# Mutations in a minibinder against YhbS

A phenylalanine exposed on a strand marks the binding site on YhbS, a predicted bacterial N-acetyltransferase. Other nonpolar side chains lie nearby, bordered by loops that carry charged residues.

Target sequence: MIIIKSNDIHLIEILAWLEREERESGEGFNCNHEIIRDSLQKGEVFCAVAGTEVVGFVVHNRKSVGASIDILEVKPEHRRRGIGKLLALDAIKRLFASGAEFITVECAPRRSEPFWRDLGFLPTGEPRRSIWENPRLILVDEG

Starting sequence of the 67-residue minibinder: GAFERLDPSDEELEEDYRSALSAIEAAKGNPRYYRALVKYFVGEMSSYSPEYRRLADRLLAAVERDR

Co-folded model of the target and the binder:
């Protein structure tokens, strides 16, 4: 399994994969297609590939001072094998190497918060307007 | 973003300001985290609206006054 910058063939597989999950779960991936396509054009989509199969991917957004990790997904049948952690650590390394001073995430779904906390992300402390708002976390480069 | 409110009241703006300042103050024991939070909150507020831009300016002034 390797992590590589995504190309258009990977994008086709990612979008087909997300459509299947949407039909099965009803979770809101509908608006993500344009975000993923736009991010790929900027070189901000990376895939975990096993043989010829995309088994996970990450989408990030480098801004002027910081960055965000916007999407991190692993195929259900490949979960609990550390692929998500490898994708996250690779993205964190790449973003800090690019000069980002911090990285933010929104924990969507909320149950993902322990995953990010275990990687060293801490709360931003900003107010949540409802109990349904996803937590936001921040990671700084320790250097 | 994090602080976007449609047509916020003065009370809502003050609540957002105090919450951001409280989070920054809680981070004072970790200089890199503190600095990152200041830049994060100022950046988020500045990008939303003139009201939040004024909050960002006020937040930055408060942080600089404590140095």
């Amino acid at each position: 399994m390797i992590i590589i910058k995504s190309n258009d063939i990977h994008l086709i597989e990612i979008l087909a994969w997300l459509e299947r999950e949407e039909r099965e779960s009803g979770e809101g991936f509908n608006c993500n297609h344009e975000i993923i396509r736009d991010s790929l054009q900027k070189g901000e989509v990376f895939c975990a590939v096993a043989g010829t199969e995309v088994v996970g991917f990450v989408v990030h957004n480098r801004k002027s001072v910081g960055a965000s990790i916007d999407i991190l997904e692993v195929k259900p049948e490949h979960r609990r094998r550390g692929i998500g952690k490898l994708l996250a650590l690779d993205a964190i390394k790449r973003l800090f190497a690019s000069g980002a001073e911090f990285i933010t995430v929104e924990c969507a779904p909320r149950r993902s918060e322990p995953f990010w906390r275990d990687l060293g992300f801490l709360p931003t402390g900003e107010p949540r307007r409802s109990i349904w708002e996803n937590p936001r976390l921040i990671l700084v480069d320790e250097g | 973003g994090a602080f976007e409110r449609l047509d916020p009241s003065d009370e809502e703006l003050e609540e957002d300001y105090r919450s951001a300042l409280s989070a920054i103050e809680a981070a004072k024991g970790n200089p890199r985290y503190y600095r990152a939070l200041v830049k994060y909150f100022v950046g988020e507020m500045s990008s939303y609206s003139p009201e939040y831009r004024r909050l960002a300016d006020r937040l930055l002034a408060a942080v600089e006054r404590d140095r």

Nothing here was measured: all structures and binding outcomes came from computation. Each design was built on the running best and compared with it. The binder initially met the target's strands through helix 2 and the loop around target Pro127 through helix 1.

## 1. Ala36Tyr

Ala36, in binder helix 2, lay against target Phe102 and Val140. With tyrosine there, the design ranked far lower. The complex could not be modelled reliably, suggesting that a space suited to a methyl group could not hold an aromatic ring.

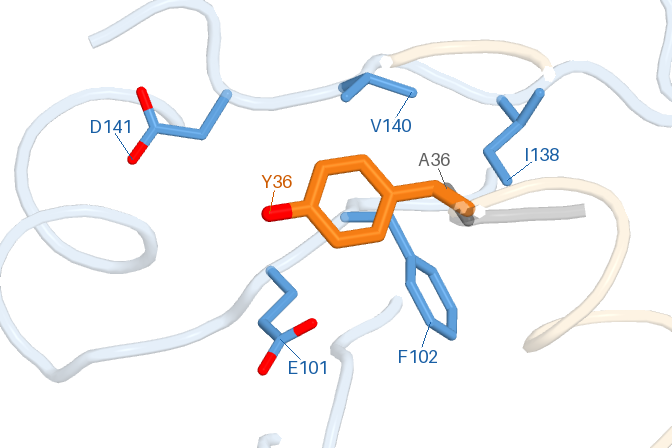
Ala36Tyr near target Phe102 and Val140, with the old side chain gray, the new one orange and target residues blue, as in all close-ups. Dashes in these pictures mark polar contacts in a single prediction; the description keeps to bonds found in a majority of the models.

## 2. Tyr33Phe and Phe41Met

In helix 2, Tyr33 touched target Leu122 and Ile138 and hydrogen-bonded to the Pro123 backbone, while Phe41 rested against target Glu126. Predicted affinity fell. Phe33 kept the nonpolar contacts and added Val140 but lacked the hydrogen bond, and Met41 still reached Glu126. Either mutation could have been responsible.

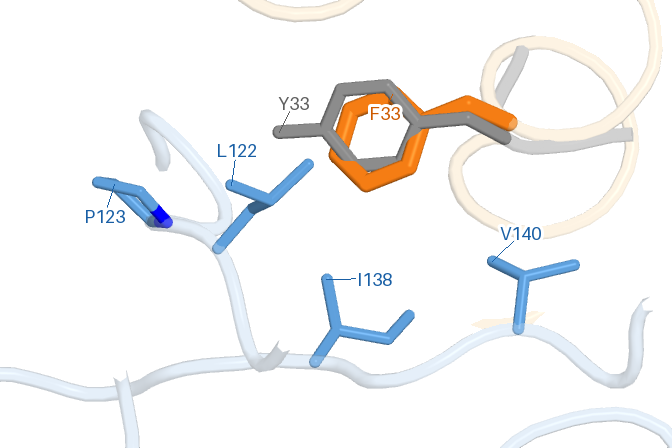
Tyr33Phe beside target Leu122, Pro123, Ile138 and Val140.

## 3. Tyr33Leu and Val38Thr

Leucine replaced Tyr33, the partner of target Leu122, Pro123 and Ile138, and threonine replaced Val38, a helix 2 residue with no lasting target contact. The modelled interaction got stronger, and both mutations were carried forward.

Leu33 only grazed Leu122, Ile138 and Val140, and Thr38 stayed off the target. The contacts did not explain the gain, and neither mutation was isolated, but the tyrosine's hydrogen bond was evidently dispensable.

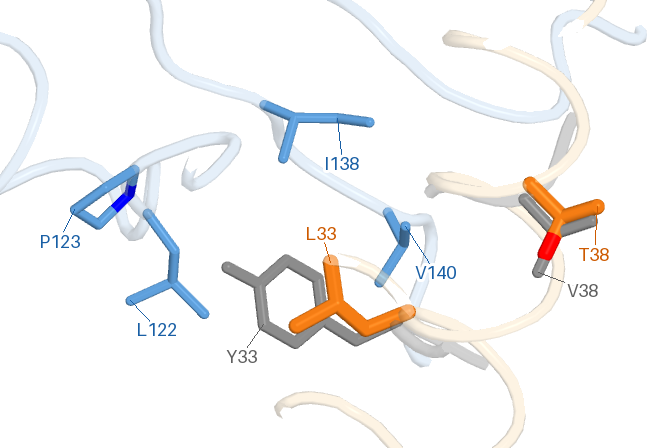
Tyr33Leu and Val38Thr, with target Leu122, Pro123, Ile138 and Val140.

## 4. Ala23Arg

Ala23, in helix 1, sat against target Gly125. The predicted effect of arginine was positive, and this design became the running best.

Arg23 hydrogen-bonded to the backbone of target Pro123 and lay along Thr124. Its long side chain, tipped with hydrogen-bond donors, probably suited the loop's exposed carbonyl oxygen. Binder Glu12 also gained contact with target Arg129, including a backbone hydrogen bond, and binder Glu15 met Pro127. Binder Arg32 lost target Glu142, and binder Glu44 lost a salt bridge to Lys63.

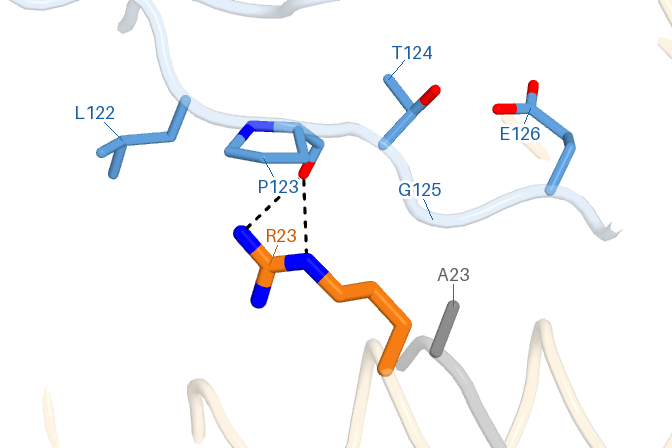
Ala23Arg along the target loop from Leu122 to Glu126.

## 5. Ser19Thr and Ser47Glu

Ser19, in helix 1, touched target Pro127, whereas Ser47, in helix 2, had no persistent partner on the target. Predicted affinity fell sharply. Thr19 touched Glu126 as well as Pro127, and Glu47 stayed clear of the target. Binder Glu12 lost its hydrogen bond to Arg129 and binder Glu15 left Pro127, so helix 1 may have shifted.

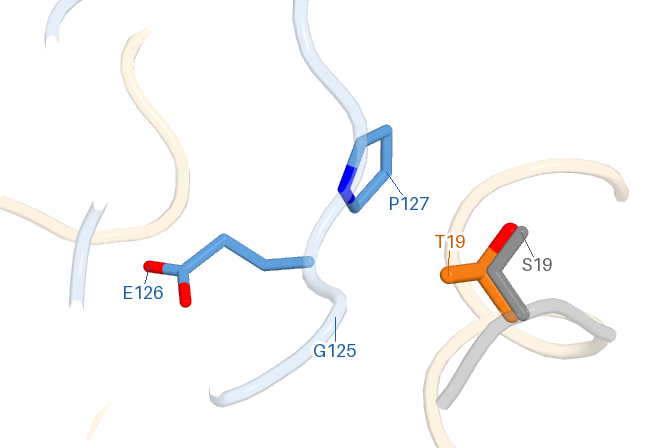
Ser19Thr next to target Gly125, Glu126 and Pro127.

## 6. Glu15Gly and Leu37Ser

Glu15, in helix 1, lay against target Pro127 and formed a salt bridge with Arg129. Leu37, in helix 2, covered target Thr124 and Ile138. The design ranked far lower and yielded no dependable binding arrangement. Removing a charge pair, shrinking a hydrophobic side chain and loosening a helix with glycine could each have contributed.

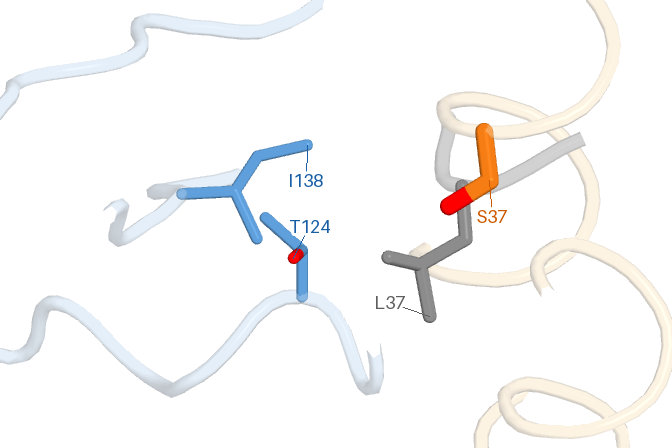
Leu37Ser facing target Thr124 and Ile138.

## 7. Lys39Arg and Phe41Leu

In helix 2, Lys39 lay against target Val65 and Glu101, forming a salt bridge with the latter, and Phe41 touched target Thr124 and Glu126. The modelled interaction got weaker.

Arg39 kept the salt bridge and Val65 but fitted less closely against Glu101, while Leu41 retained only Glu126. Binder Glu44 came near the like charge of Glu126, and the Glu12–Arg129 and Glu15–Pro127 contacts disappeared. Poorer packing at either mutated position was a plausible cause.

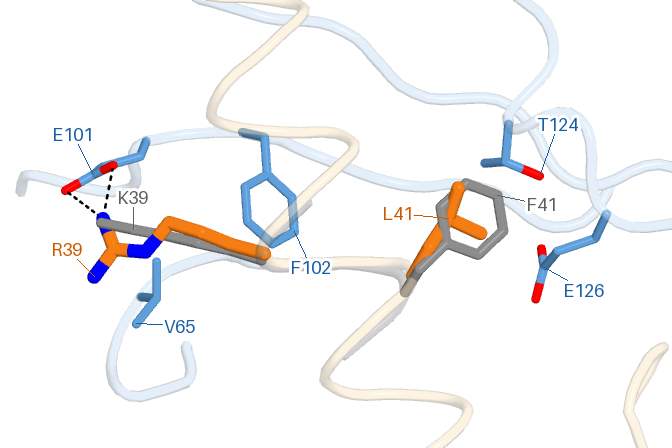
Lys39Arg and Phe41Leu, with target Val65, Glu101, Thr124 and Glu126.

## 8. Arg23Tyr

Arg23 had hydrogen-bonded to the target's Pro123 backbone and touched Thr124. Tyrosine had a strongly negative predicted effect. It rested on Thr124 and Gly125 without that bond, and the Glu12–Arg129 and Glu15–Pro127 contacts were lost. A rigid ring apparently could not reproduce arginine's reach to the backbone.

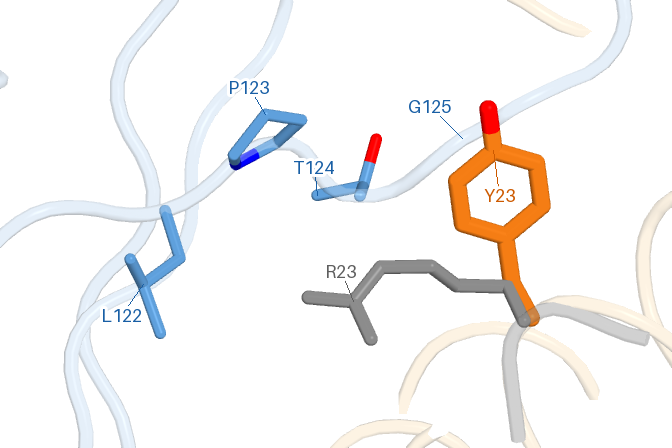
Arg23Tyr beside target Pro123, Thr124 and Gly125.

## 9. Lys39Arg and Phe41Met

Arginine again replaced Lys39, the partner of target Val65 and Glu101, while methionine replaced Phe41, the partner of Thr124 and Glu126. This pair ranked far lower than the running best.

Arg39 behaved as before, but Met41 left Glu126 and only brushed Thr124. The Glu12–Arg129 and Glu15–Pro127 contacts again vanished. Since designs 7 and 9 differed only at position 41, methionine appeared to fit worse than leucine, at least alongside Arg39.

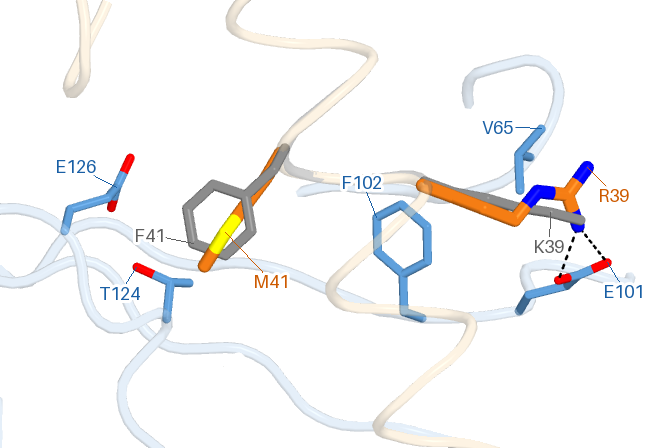
Lys39Arg and Phe41Met, with target Val65, Glu101, Thr124 and Glu126.

## 10. Lys39Leu

Lys39, which touched target Val65 and paired with Glu101, was mutated alone, and predicted affinity fell. Leu39 kept Val65 but lost Glu101, and the Glu12–Arg129 and Glu15–Pro127 contacts also dropped out. Lysine probably suited this spot by offering both a hydrocarbon stem for the valine and a positive tip for the glutamate.

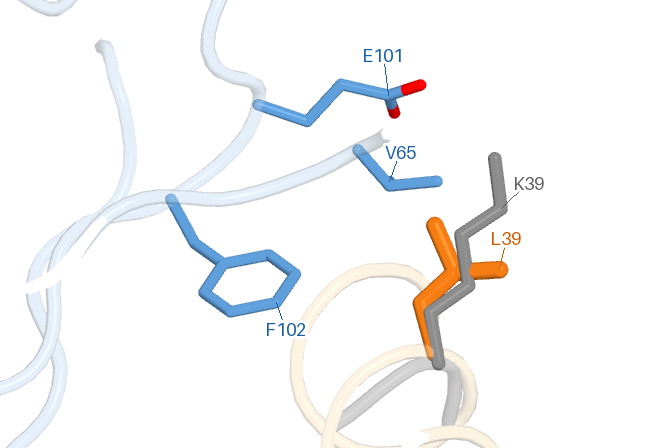
Lys39Leu near target Val65, Glu101 and Phe102.

## 11. Ser19Thr and Tyr48Gly

Ser19 sat against target Pro127, and Tyr48, in helix 2, did not consistently touch the target. The predicted effect was negative. Thr19 kept Pro127 and Gly48 remained outside the interface, but the Glu12–Arg129 and Glu15–Pro127 contacts were lost. The shares of the two mutations could not be separated from this design alone.

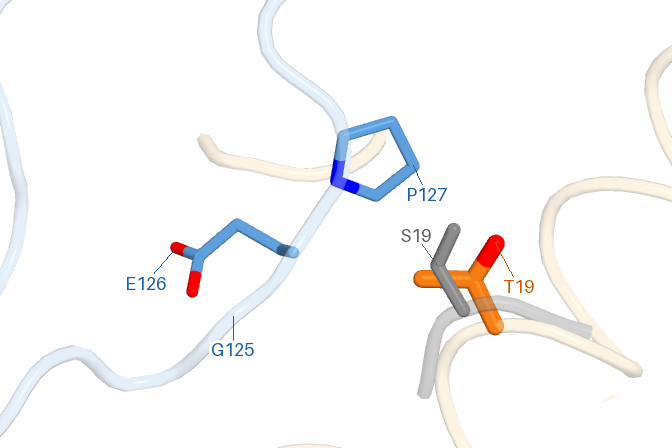
Ser19Thr alongside target Gly125, Glu126 and Pro127.

## 12. Ser19Thr

Ser19, the neighbor of target Pro127, was next changed to threonine by itself. The modelled interaction became much weaker. Thr19 held no stable target contact, and the Glu12–Arg129 and Glu15–Pro127 contacts disappeared.

Threonine's own contacts varied among designs 5, 11 and 12, yet all ranked lower, suggesting that its branched side chain disturbed how helix 1 sat against the loop. The contacts did not explain the smaller loss with Tyr48Gly present.

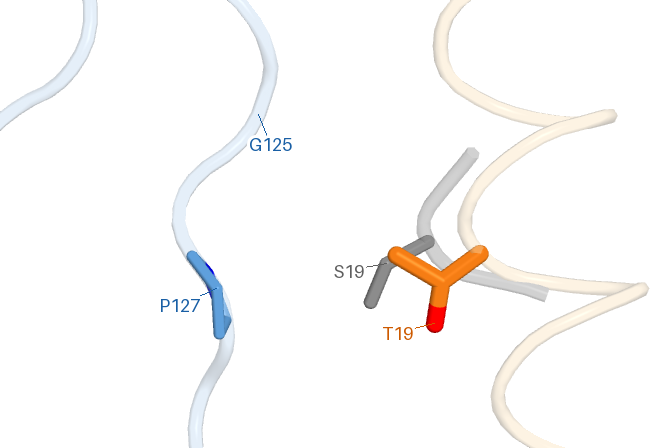
Ser19Thr with target Gly125 and Pro127.

## 13. Gly1Ser

Gly1, at the binder's N-terminus, made only glancing contact with target Arg136. The serine design ranked lower. Ser1 touched Arg136 just as lightly, so the contacts offered no explanation.

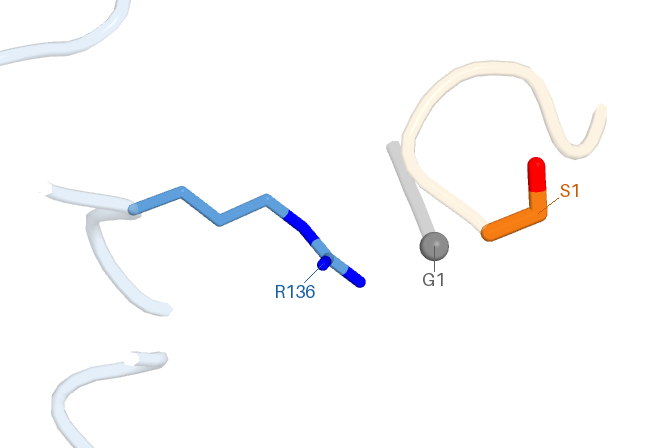
Gly1Ser near target Arg136.

## 14. Glu15Ser

Glu15 had touched target Pro127 and formed a salt bridge with Arg129. With serine, predicted affinity fell steeply. Ser15 no longer engaged the target, binder Glu12 lost its contact and hydrogen bond with Arg129, and binder Arg35 lost a salt bridge to Glu101. Serine probably lacked the length and charge needed here, consistent with the glycine in design 6.

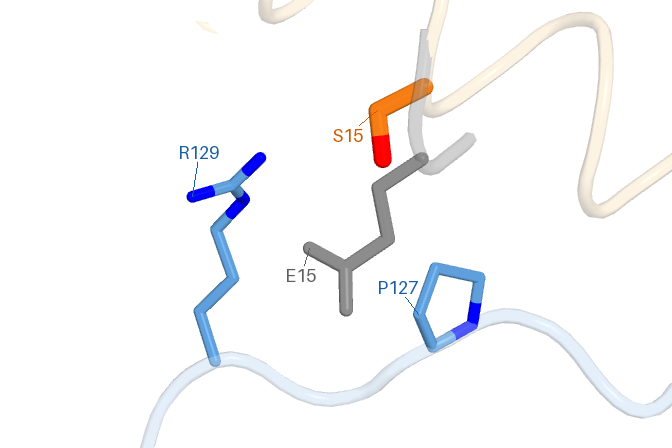
Glu15Ser facing target Pro127 and Arg129.

## 15. Ala36Tyr

The mutation from design 1 was repeated on the running best, where Ala36 lay against target Phe102. Its predicted effect was strongly negative. Once more no trustworthy complex emerged, supporting the inference that tyrosine was too bulky in either background.

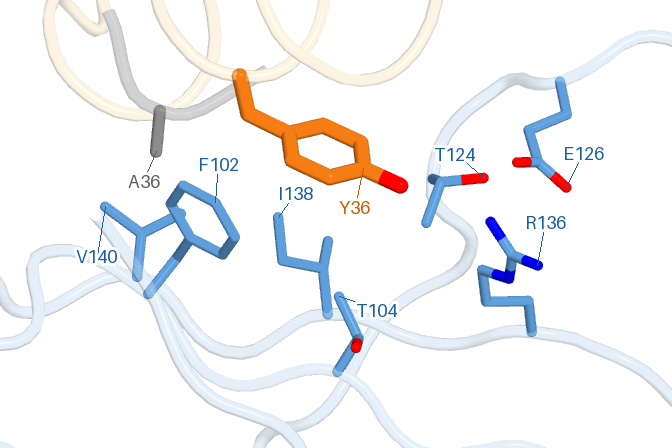
Ala36Tyr amid target residues including Phe102, Ile138 and Val140.

## 16. Arg23Trp

Tryptophan replaced Arg23, which had touched target Thr124 and bonded to the Pro123 backbone. The modelled interaction got far weaker. Trp23 spread over Pro123, Thr124 and Gly125 and hydrogen-bonded to the Gly125 backbone instead, while the Glu12–Arg129 and Glu15–Pro127 contacts were lost.

As with tyrosine, covering the loop did not make up for losing arginine's bond to Pro123. The Glu12 and Glu15 losses, however, accompanied many unrelated mutations and may have reflected a generally delicate helix 1 placement.

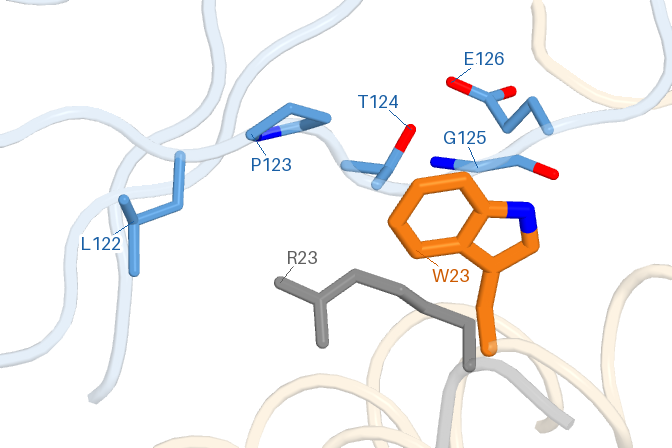
Arg23Trp along the target loop from Leu122 to Glu126.

## The best design and what the target favored

Design 4 was the overall best, carrying Ala23Arg, Tyr33Leu and Val38Thr. It ranked far higher than the start, and its interface was predicted with confidence.

Final sequence: GAFERLDPSDEELEEDYRSALSRIEAAKGNPRLYRALTKYFVGEMSSYSPEYRRLADRLLAAVERDR

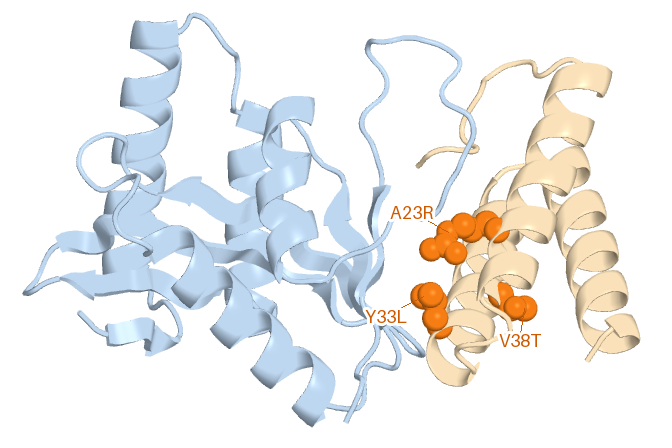
The final complex, with the target pale blue, the binder pale orange and side chains that differ from the start as orange spheres.

On binder helix 2, the predictions favored small Ala36 against target Phe102 and positively charged Lys39 between Val65 and Glu101. Hydrophobic Leu37 covered Thr124 and Ile138, and aromatic Phe41 covered Thr124 and Glu126, though both were mutated only in combinations. Leu33, near Val140, was likewise supported only together with Thr38. Binder Tyr40 spanned Phe102, Thr104, Thr124 and Glu126, hydrogen-bonding to the last, but was never varied.

On helix 1, the predictions favored a long, flexible hydrogen-bond donor, Arg23, for the target's Pro123 backbone, small Ser19 beside Pro127, and acidic Glu15 toward Arg129. Binder Glu12 and Asp16, both untested, also formed salt bridges with that arginine.

The predictions argued most strongly against a bulky ring at binder position 36, aromatics at 23, threonine at 19 and a short, uncharged side chain at 15. They also disfavored removing the charge at 39, the tested pairs that replaced Phe41, and serine at position 1.